Target, the addiction module toxin RelE from Burkholderia: MAIKSIRRKARFQKEYDGLTDELRGQVDDALRDLMSDPIPAGRRFHSLNGFKNPKIYTIDVTSNKAYKISVEIDGTCATLRRVATHREIDRAP

Starting antibody Fv: VH: QVQLQQSGPELVRPGVSVKISCKGSGYTFSNSALHWVKQSHAESLEWIGVIFTKNGNTNYNQKFKDKATMTVDISSSTAYLELARLTSEDSAIYYCARDYIVFMSLDYWGQGTLVTVSS VL: DIVMTQTPKFLLVSAGDKVTITCKASQSIEASITWYQQKPGQSPKLLIYYASKRNTGVPDRFTGSGYGTDFTFTISTVQAEDLAVYFCQQTDNYPLTFGGGTKVEIK

Predicted structure:
């Protein structure tokens, strides 16, 4: 099912607020794509191994894959956990 | 600049359907969601639903699921709201409004379409 | 559905007065609240989003605050042009719901 609603954890909002205007715009584009059916393949949306309670997904933000968003999904509701560098997200999603 | 231009006022009899249009310009239409909002009087706003313009996916307020149908034509950058089997309770101003990306804050609103259902 | 209880319904104030409007959510919406202004004969206009963030071009006299269930919108020094109906809207979960509005008149 396509994502129909988005919530934000406080950490996501803090990290989002700390981005440049350009990078926030790229995050917004990724979130529009998260709401698409299907999500574009270039966003590399996928679940992370080793996370089950809750299950955690990531979606790429930048074309150079430097930034990602980590997401929890419950039904059609996505909760945004973090937006940070690829390295940070892989280490602590 | 960003504009949402709605179709003109409708005066209709009970039992008829009406279809309202909302044309977006000044931005990439497929990169947004459009919401529809009913205003019955000055202090009454009700959310009808949202349509994601890229793929046509919808989420309706349950109150309106049997009343309203939202569609989009990406090629003309136009969204539509169809209201079925109108009664006097459907008389209102209907707005389309642009979503401030996935956060459901409505940053640009159309001018509104007055629908009057007369007996 | 999340009920947004907005008070007061009506304010009659003098230019220069402070206006305070509150919205209470029936459950926590964290900071997912938006405030709109609707001047007579016009469409609503977004003033404040995410509880406290001003939209582009919105004067500093308009502020918002709160977290969880209790939210406040303030006009620090009201001006004649601020005559409008003000609405809160929760943006946390479907269906999106509005407060009942506050009509602000300037005497």
């Amino acid at each position: 099912m396509a994502i129909k609603s988005i919530r934000r954890k406080a950490r996501f909002q803090k990290e989002y607020d700390g981005l440049t205007d350009e990078l926030r715009g790229q995050v917004d584009d990724a979130l529009r794509d998260l709401m698409s059916d299907p999500i574009p393949a270039g966003r590399r949306f996928h679940s992370l191994n080793g996370f089950k309670n809750p299950k955690i997904y990531t979606i790429d933000v930048t074309s150079n894959k430097a930034y990602k968003i980590s997401v929890e999904i419950d039904g059609t509701c996505a909760t945004l956990r973090r937006v940070a560098t690829h390295r940070e997200i892989d280490r602590a999603p | 600049q960003v504009q949402l231009q709605q179709s003109g006022p409708e005066l209709v009899r009970p039992g008829v359907s009406v279809k309202i249009s909302c044309k977006g310009s000044g931005y990439t239409f497929s990169n947004s969601a459009l919401h529809w909002v009913k205003q019955s009087h000055a202090e009454s706003l009700e959310w009808i639903g949202v349509i994601f313009t890229k793929n046509g996916n919808t989420n309706y307020n349950q109150k309106f699921k049997d009343k309203a149908t939202m569609t989009v034509d990406i090629s003309s950058s136009t969204a539509y709201l169809e209201l079925a089997r109108l009664t006097s309770e459907d008389s209102a101003i209907y707005y389309c409004a642009r979503d401030y990306i996935v956060f459901m804050s409505l940053d640009y609103w159309g001018q509104g379409t007055l629908v009057t259902v007369s007996s | 559905d999340i009920v947004m209880t907005q008070t007061p319904k009506f304010l009659l104030v003098s230019a220069g007065d402070k206006v305070t409007i509150t919205c209470k959510a029936s459950q926590s919406i964290e900071a997912s609240i938006t405030w709109y202004q609707q001047k007579p004969g016009q469409s609503p206009k977004l003033l404040i989003y995410y509880a406290s963030k001003r939209n582009t071009g919105v004067p500093d006299r308009f502020t918002g605050s709160g977290y969880g269930t209790d939210f406040t919108f303030t006009i620090s020094t009201v001006q004649a042009e601020d005559l409008a109906v003000y609405f809160c809207q929760q943006t946390d979960n479907y269906p999106l719901t509005f407060g009942g509005g506050t009509k602000v008149e300037i005497k």

The site spanned a target strand, Ser5 to Arg8, and helical surfaces carrying Gln13, Asp17, Leu31, Arg32 and Met35. The heavy chain started against the hydrophobic patch at Leu31 and Met35, while the light chain formed salt bridges with Arg7 and Asp17. Antibody residues are marked heavy or light and numbered sequentially along each chain. All structures and outcomes here were computed, and none was confirmed by experiment.

## Light Lys53Leu

Light Lys53Leu had no expected effect on affinity. In CDR-L2, the lysine had formed a salt bridge with target Asp17, whereas leucine only grazed Asp17 and Gln13. New contacts, heavy Lys54 against target Asp29 and a hydrogen bond from light Thr91 to target Arg8, may have offset the loss. The starting design remained the reference, the best so far on which each new design was built.

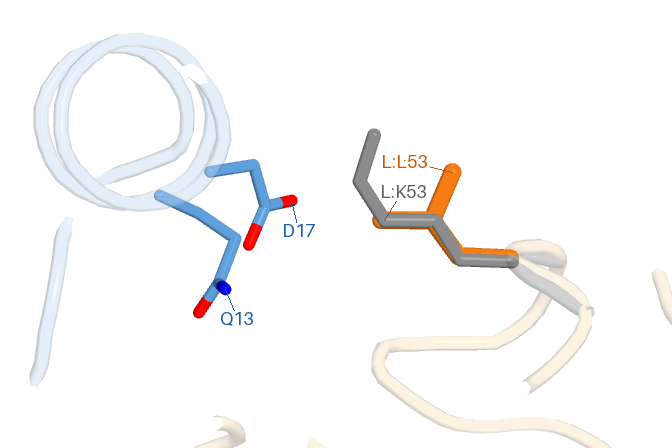
Light Lys53Leu near target Gln13 and Asp17, with the old side chain gray, the new one orange and target residues blue. Throughout, dashed lines are the polar contacts of just the one model drawn; a bond that most other predictions lack is treated as absent in the text.

## Heavy Asn31Leu and light Tyr50Val

Together, heavy Asn31Leu and light Tyr50Val were predicted to destabilize the complex severely. Heavy Asn31, in CDR-H1, had made a backbone hydrogen bond with target Arg32, and light Tyr50, in CDR-L2, had rested against target Arg8 and Gln13. Valine lacks the ring's reach, but the design could not be placed reliably and neither replacement could be blamed alone. Both were dropped.

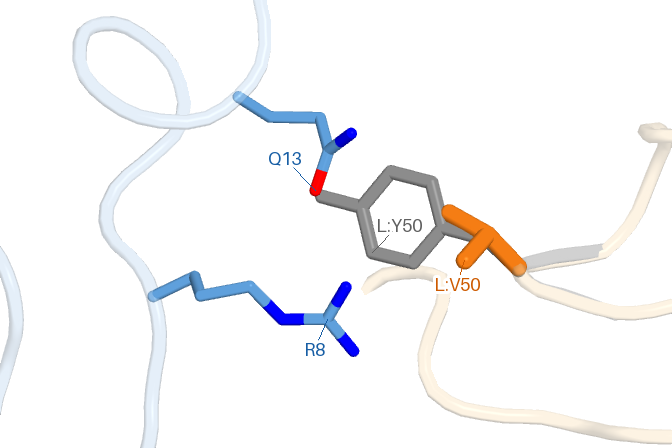
Light Tyr50Val laid onto the earlier pose, beside target Arg8 and Gln13.

## Heavy Asn31Ile and light Tyr94Asp

With heavy Asn31Ile and light Tyr94Asp, predicted affinity stood far below that of the reference. Light Tyr94, in CDR-L3, had only brushed target Lys4, and offering that lysine an acid produced no trustworthy pose. Both paired designs had made heavy 31 hydrophobic, which hinted at a polar preference without isolating it. Neither replacement was kept.

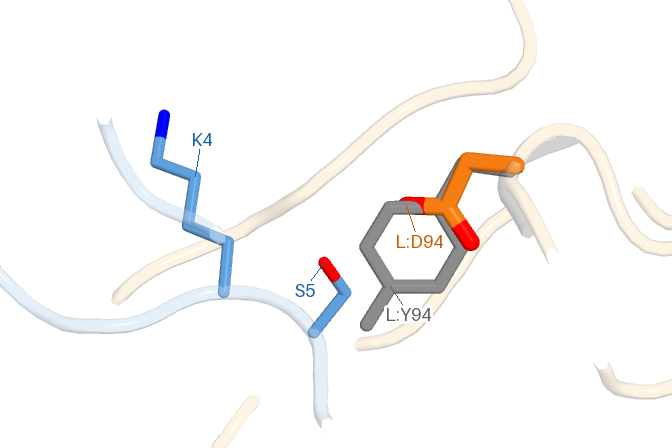
Light Tyr94Asp laid onto the earlier pose, near target Lys4 and Ser5.

## Heavy Phe103Asp

The computed effect of heavy Phe103Asp on affinity was strongly detrimental. This CDR-H3 ring had lain against target Arg8 and Leu31, and without it no convincing pose emerged. Aspartate might seem a natural partner for arginine, but it probably sacrificed packing and brought a charge into hydrophobic surroundings. The reference kept phenylalanine.

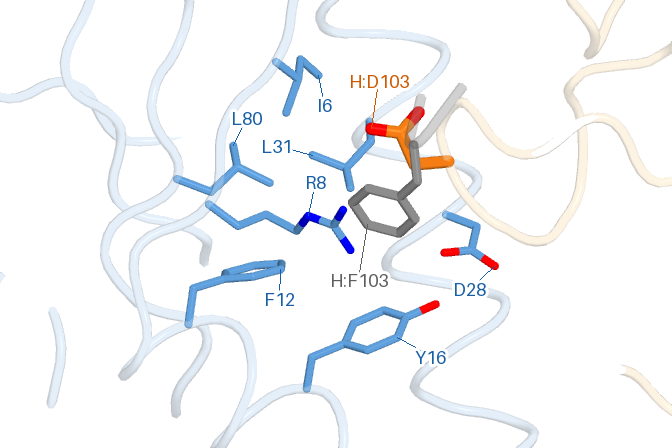
Heavy Phe103Asp laid onto the earlier pose, among target residues including Ile6, Arg8, Asp28 and Leu31.

## Heavy Ile101Tyr

Heavy Ile101Tyr stabilized the modelled complex. The CDR-H3 isoleucine had scarcely reached target Asp28; tyrosine made backbone hydrogen bonds with Tyr16 and Asp28 and lay against Asp21 and Gly25. Heavy Phe103 also gained target Ile6, and light Asn93 a hydrogen bond to target Ser5. The longer, polar-tipped side chain apparently engaged surface left unused in this pose. This design became the reference.

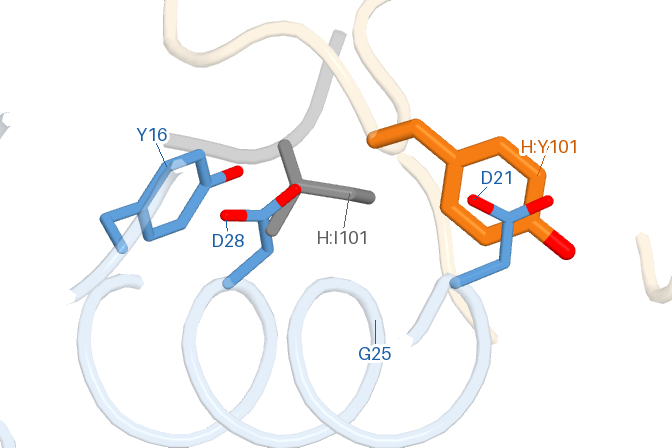
Heavy Ile101Tyr with target Tyr16, Asp21, Gly25 and Asp28, the old binder laid onto the new pose.

## Light Asp92Leu

After light Asp92Leu, predicted affinity was about level with the reference. Leucine preserved this CDR-L3 position's packing against target Arg7 but gave up the salt bridge. Light Glu30 paired with Arg7 instead, plausibly compensating. Light Tyr94 gained a main-chain hydrogen bond with target Lys4, while heavy Tyr101 lost its bond with target Tyr16. Aspartate stayed.

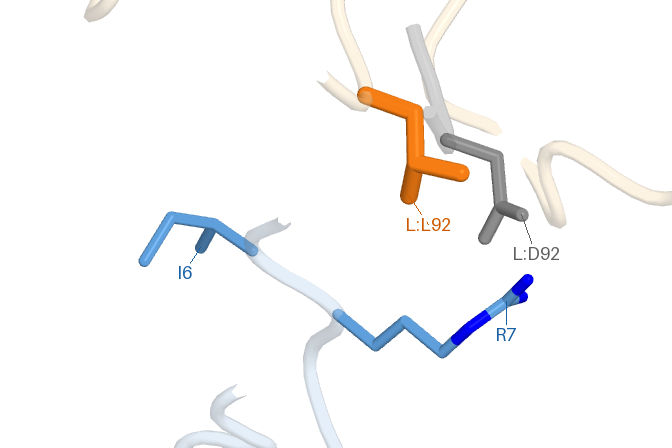
Light Asp92Leu beside target Ile6 and Arg7.

## Light Asn93Ile

Light Asn93Ile had a beneficial effect on predicted affinity. It exchanged a CDR-L3 hydrogen bond to target Ser5 for packing against the same residue. An exposed hydrogen bond competes with water and often contributes little, so covering the strand with a branched hydrocarbon may have been worth more. The replacement was carried forward.

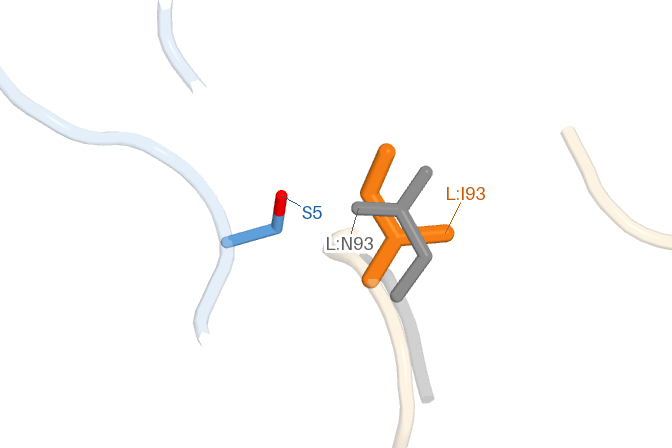
Light Asn93Ile beside target Ser5.

## Light Glu30Met

Light Glu30Met greatly destabilized the computed complex. In CDR-L1, the glutamate had only skimmed target Arg8, and methionine made similarly faint contact with Arg7 and Arg8. Farther away, CDR-H3 gained some contacts, but heavy Tyr101 lost target Tyr16 and Asp21, and heavy Phe103 lost target Ile6. The local contacts did not explain so large a fall; removing an acid near a basic strand may have. Glutamate was retained.

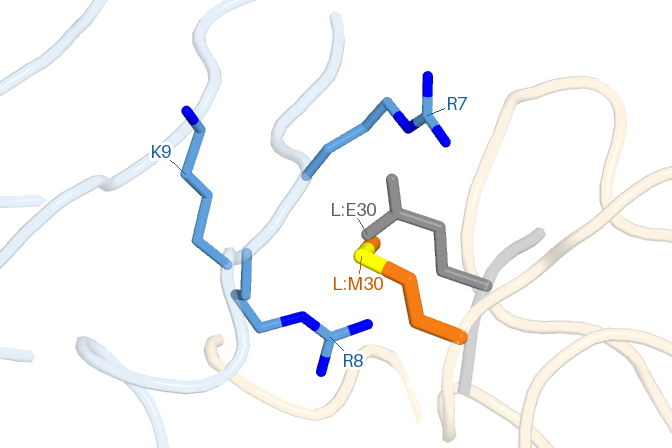
Light Glu30Met near target Arg7, Arg8 and Lys9.

## Heavy Ser32Asp

Heavy Ser32Asp left expected affinity far below that of the reference. The CDR-H1 serine had sat just within reach of target Arg32, yet the aspartate design found no reliable pose. Perhaps this position had too little room for a carboxylate, however attractive the neighbouring charge. The replacement was discarded.

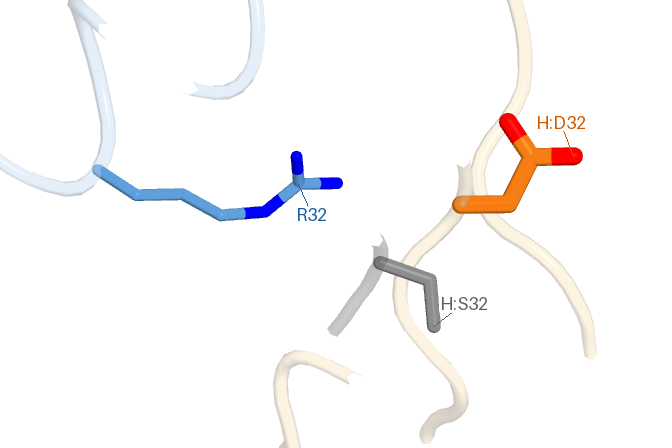
Heavy Ser32Asp near target Arg32.

## Heavy Tyr101Ile and Phe103Tyr

The joint effect of heavy Tyr101Ile and Phe103Tyr on predicted affinity was beneficial. The pose shifted, and the restored isoleucine, giving up the tyrosine's hydrogen bonds, settled against target Asp28, Leu31, Arg32 and Met35. Heavy Tyr103 made only light contact with target Arg8, Gln13, Tyr16 and Asp17, where phenylalanine had packed against Ile6, Arg8 and Leu31.

Heavy Asp99 gained a salt bridge with target Arg32, while heavy Lys54 lost one with target Asp29. The added hydroxyl may have favored a more polar location for the ring, leaving the hydrophobic patch to isoleucine, though the two replacements were not separated. Both entered the reference.

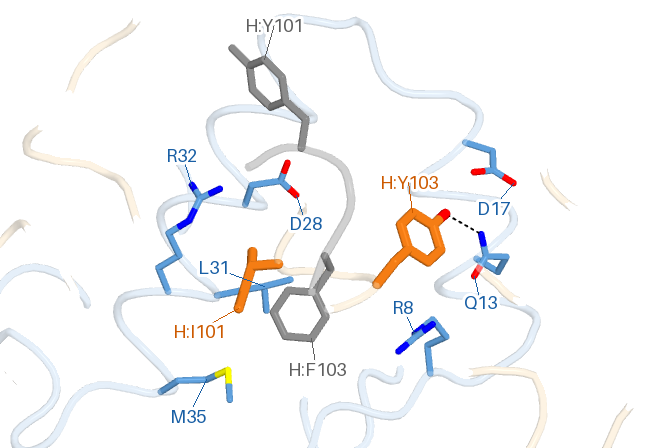
Heavy Tyr101Ile and Phe103Tyr among target residues including Arg8, Gln13, Leu31 and Met35, the old binder laid onto the new pose.

## Light Tyr50Phe

Light Tyr50Phe was predicted to destabilize the complex. Without its hydroxyl, the ring kept target Gln13 but traded Arg8 for Ala10. Light Glu30 also lost packing against target Arg7, and light Ile93 against target Lys4. The hydroxyl probably helped seat the ring on this polar surface, and the reference kept it.

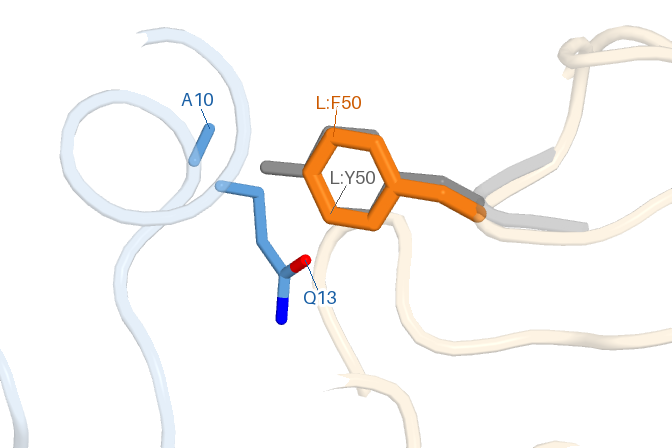
Light Tyr50Phe with target Ala10 and Gln13, the old binder laid onto the new pose.

## Heavy Ile101Leu

Computed affinity after heavy Ile101Leu fell below that of the reference. Leucine held target Leu31 and Arg32 but lost Asp28 and Met35. Since the two side chains are isomers, the shifted pose seemed to depend on where the branch lay. Isoleucine stayed.

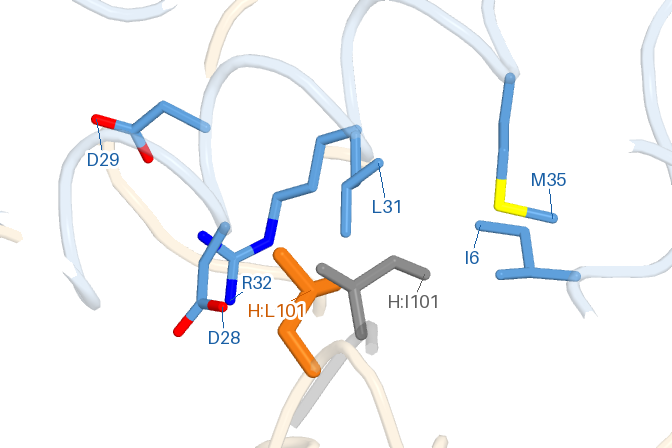
Heavy Ile101Leu among target residues including Asp28, Leu31, Arg32 and Met35.

## Light Asp92Arg

Light Asp92Arg was expected to be highly detrimental to affinity. Aspartate had made a backbone hydrogen bond with target Ser5 and a salt bridge with Arg7; the arginine design could not be positioned with confidence. Neutral leucine had been tolerated earlier, so repulsion from Arg7 or the extra length was a likelier cause than the missing bridge. The reference was unchanged.

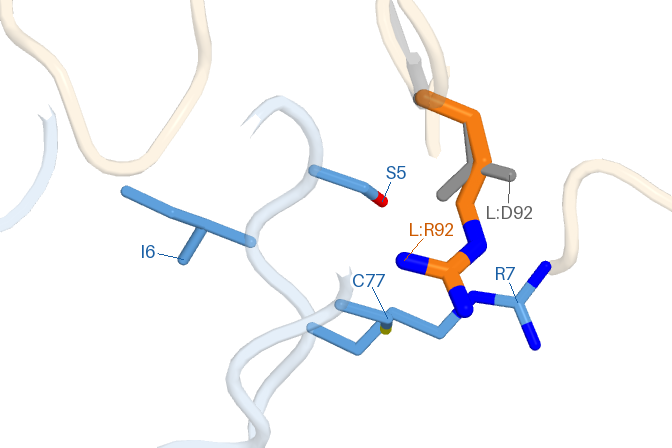
Light Asp92Arg laid onto the earlier pose, near target Ser5, Ile6, Arg7 and Cys77.

## Heavy Ser32Thr

Heavy Ser32Thr made the modelled complex less stable. Like serine, threonine hardly contacted target Arg32, but heavy Asn31 lost packing with target Asp29, heavy Val102 lost Leu31, and heavy Asn57 lost its hydrogen bond to the Asp37 backbone. Taken with the aspartate result, this suggested that even modest bulk here disturbed the surrounding loops. Serine was retained.

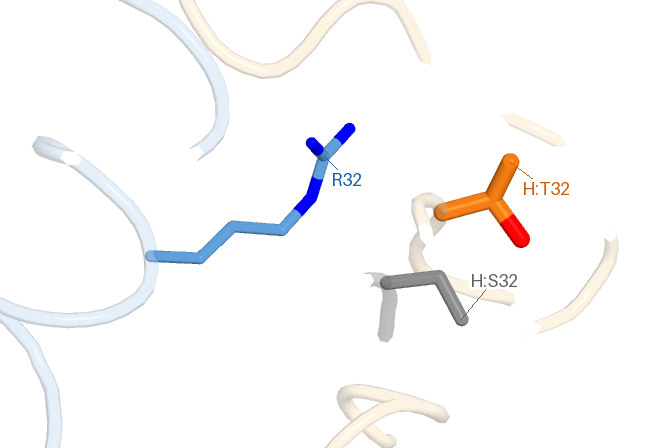
Heavy Ser32Thr near target Arg32.

## Light Lys53Arg

Light Lys53Arg raised predicted affinity above that of the reference. Arginine kept the salt bridge with target Asp17 and added a hydrogen bond to Gln13, while heavy Ile101, Val102 and Met104 gained packing against target Ile6, Arg8 and Ser5, respectively. Because leucine had earlier matched lysine, the advantage probably came from the guanidinium spanning neighbouring helical turns more than from charge alone. The replacement was kept.

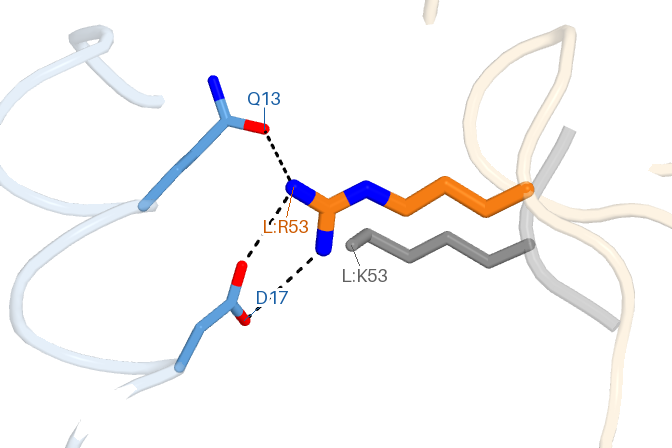
Light Lys53Arg with target Gln13 and Asp17.

## The resulting design

This last design was the best overall, with a confidently modelled interface and predicted binding far better than at the start. It differed from the starting antibody by heavy Phe103Tyr and light Asn93Ile and Lys53Arg.

Final sequence: VH: QVQLQQSGPELVRPGVSVKISCKGSGYTFSNSALHWVKQSHAESLEWIGVIFTKNGNTNYNQKFKDKATMTVDISSSTAYLELARLTSEDSAIYYCARDYIVYMSLDYWGQGTLVTVSS VL: DIVMTQTPKFLLVSAGDKVTITCKASQSIEASITWYQQKPGQSPKLLIYYASRRNTGVPDRFTGSGYGTDFTFTISTVQAEDLAVYFCQQTDIYPLTFGGGTKVEIK

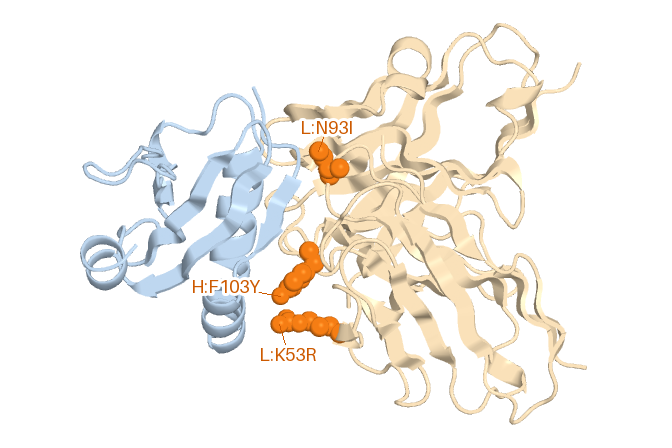
The final complex, target pale blue and binder pale orange, with side chains that differ from the start as orange spheres.

The predictions favored a hydrophobic centre ringed by well-placed polar groups. In the final pose, heavy 101 needed isoleucine's shape against target Leu31 and Met35, with an aromatic ring at heavy 103 beside target Arg8 and heavy Asp99 pairing with target Arg32. The basic strand suited acids at light 30 and 92, the latter dispensable, and a hydrophobic side chain at light 93 over Ser5. Target Gln13 and Asp17 were best served by light Tyr50 and Arg53.

The predictions argued against enlarging heavy Ser32, removing the light Glu30 charge or Tyr50 hydroxyl, and placing arginine at light 92. Nor did a nearby target arginine justify adding an acid: aspartate fared very poorly at both heavy 32 and heavy 103.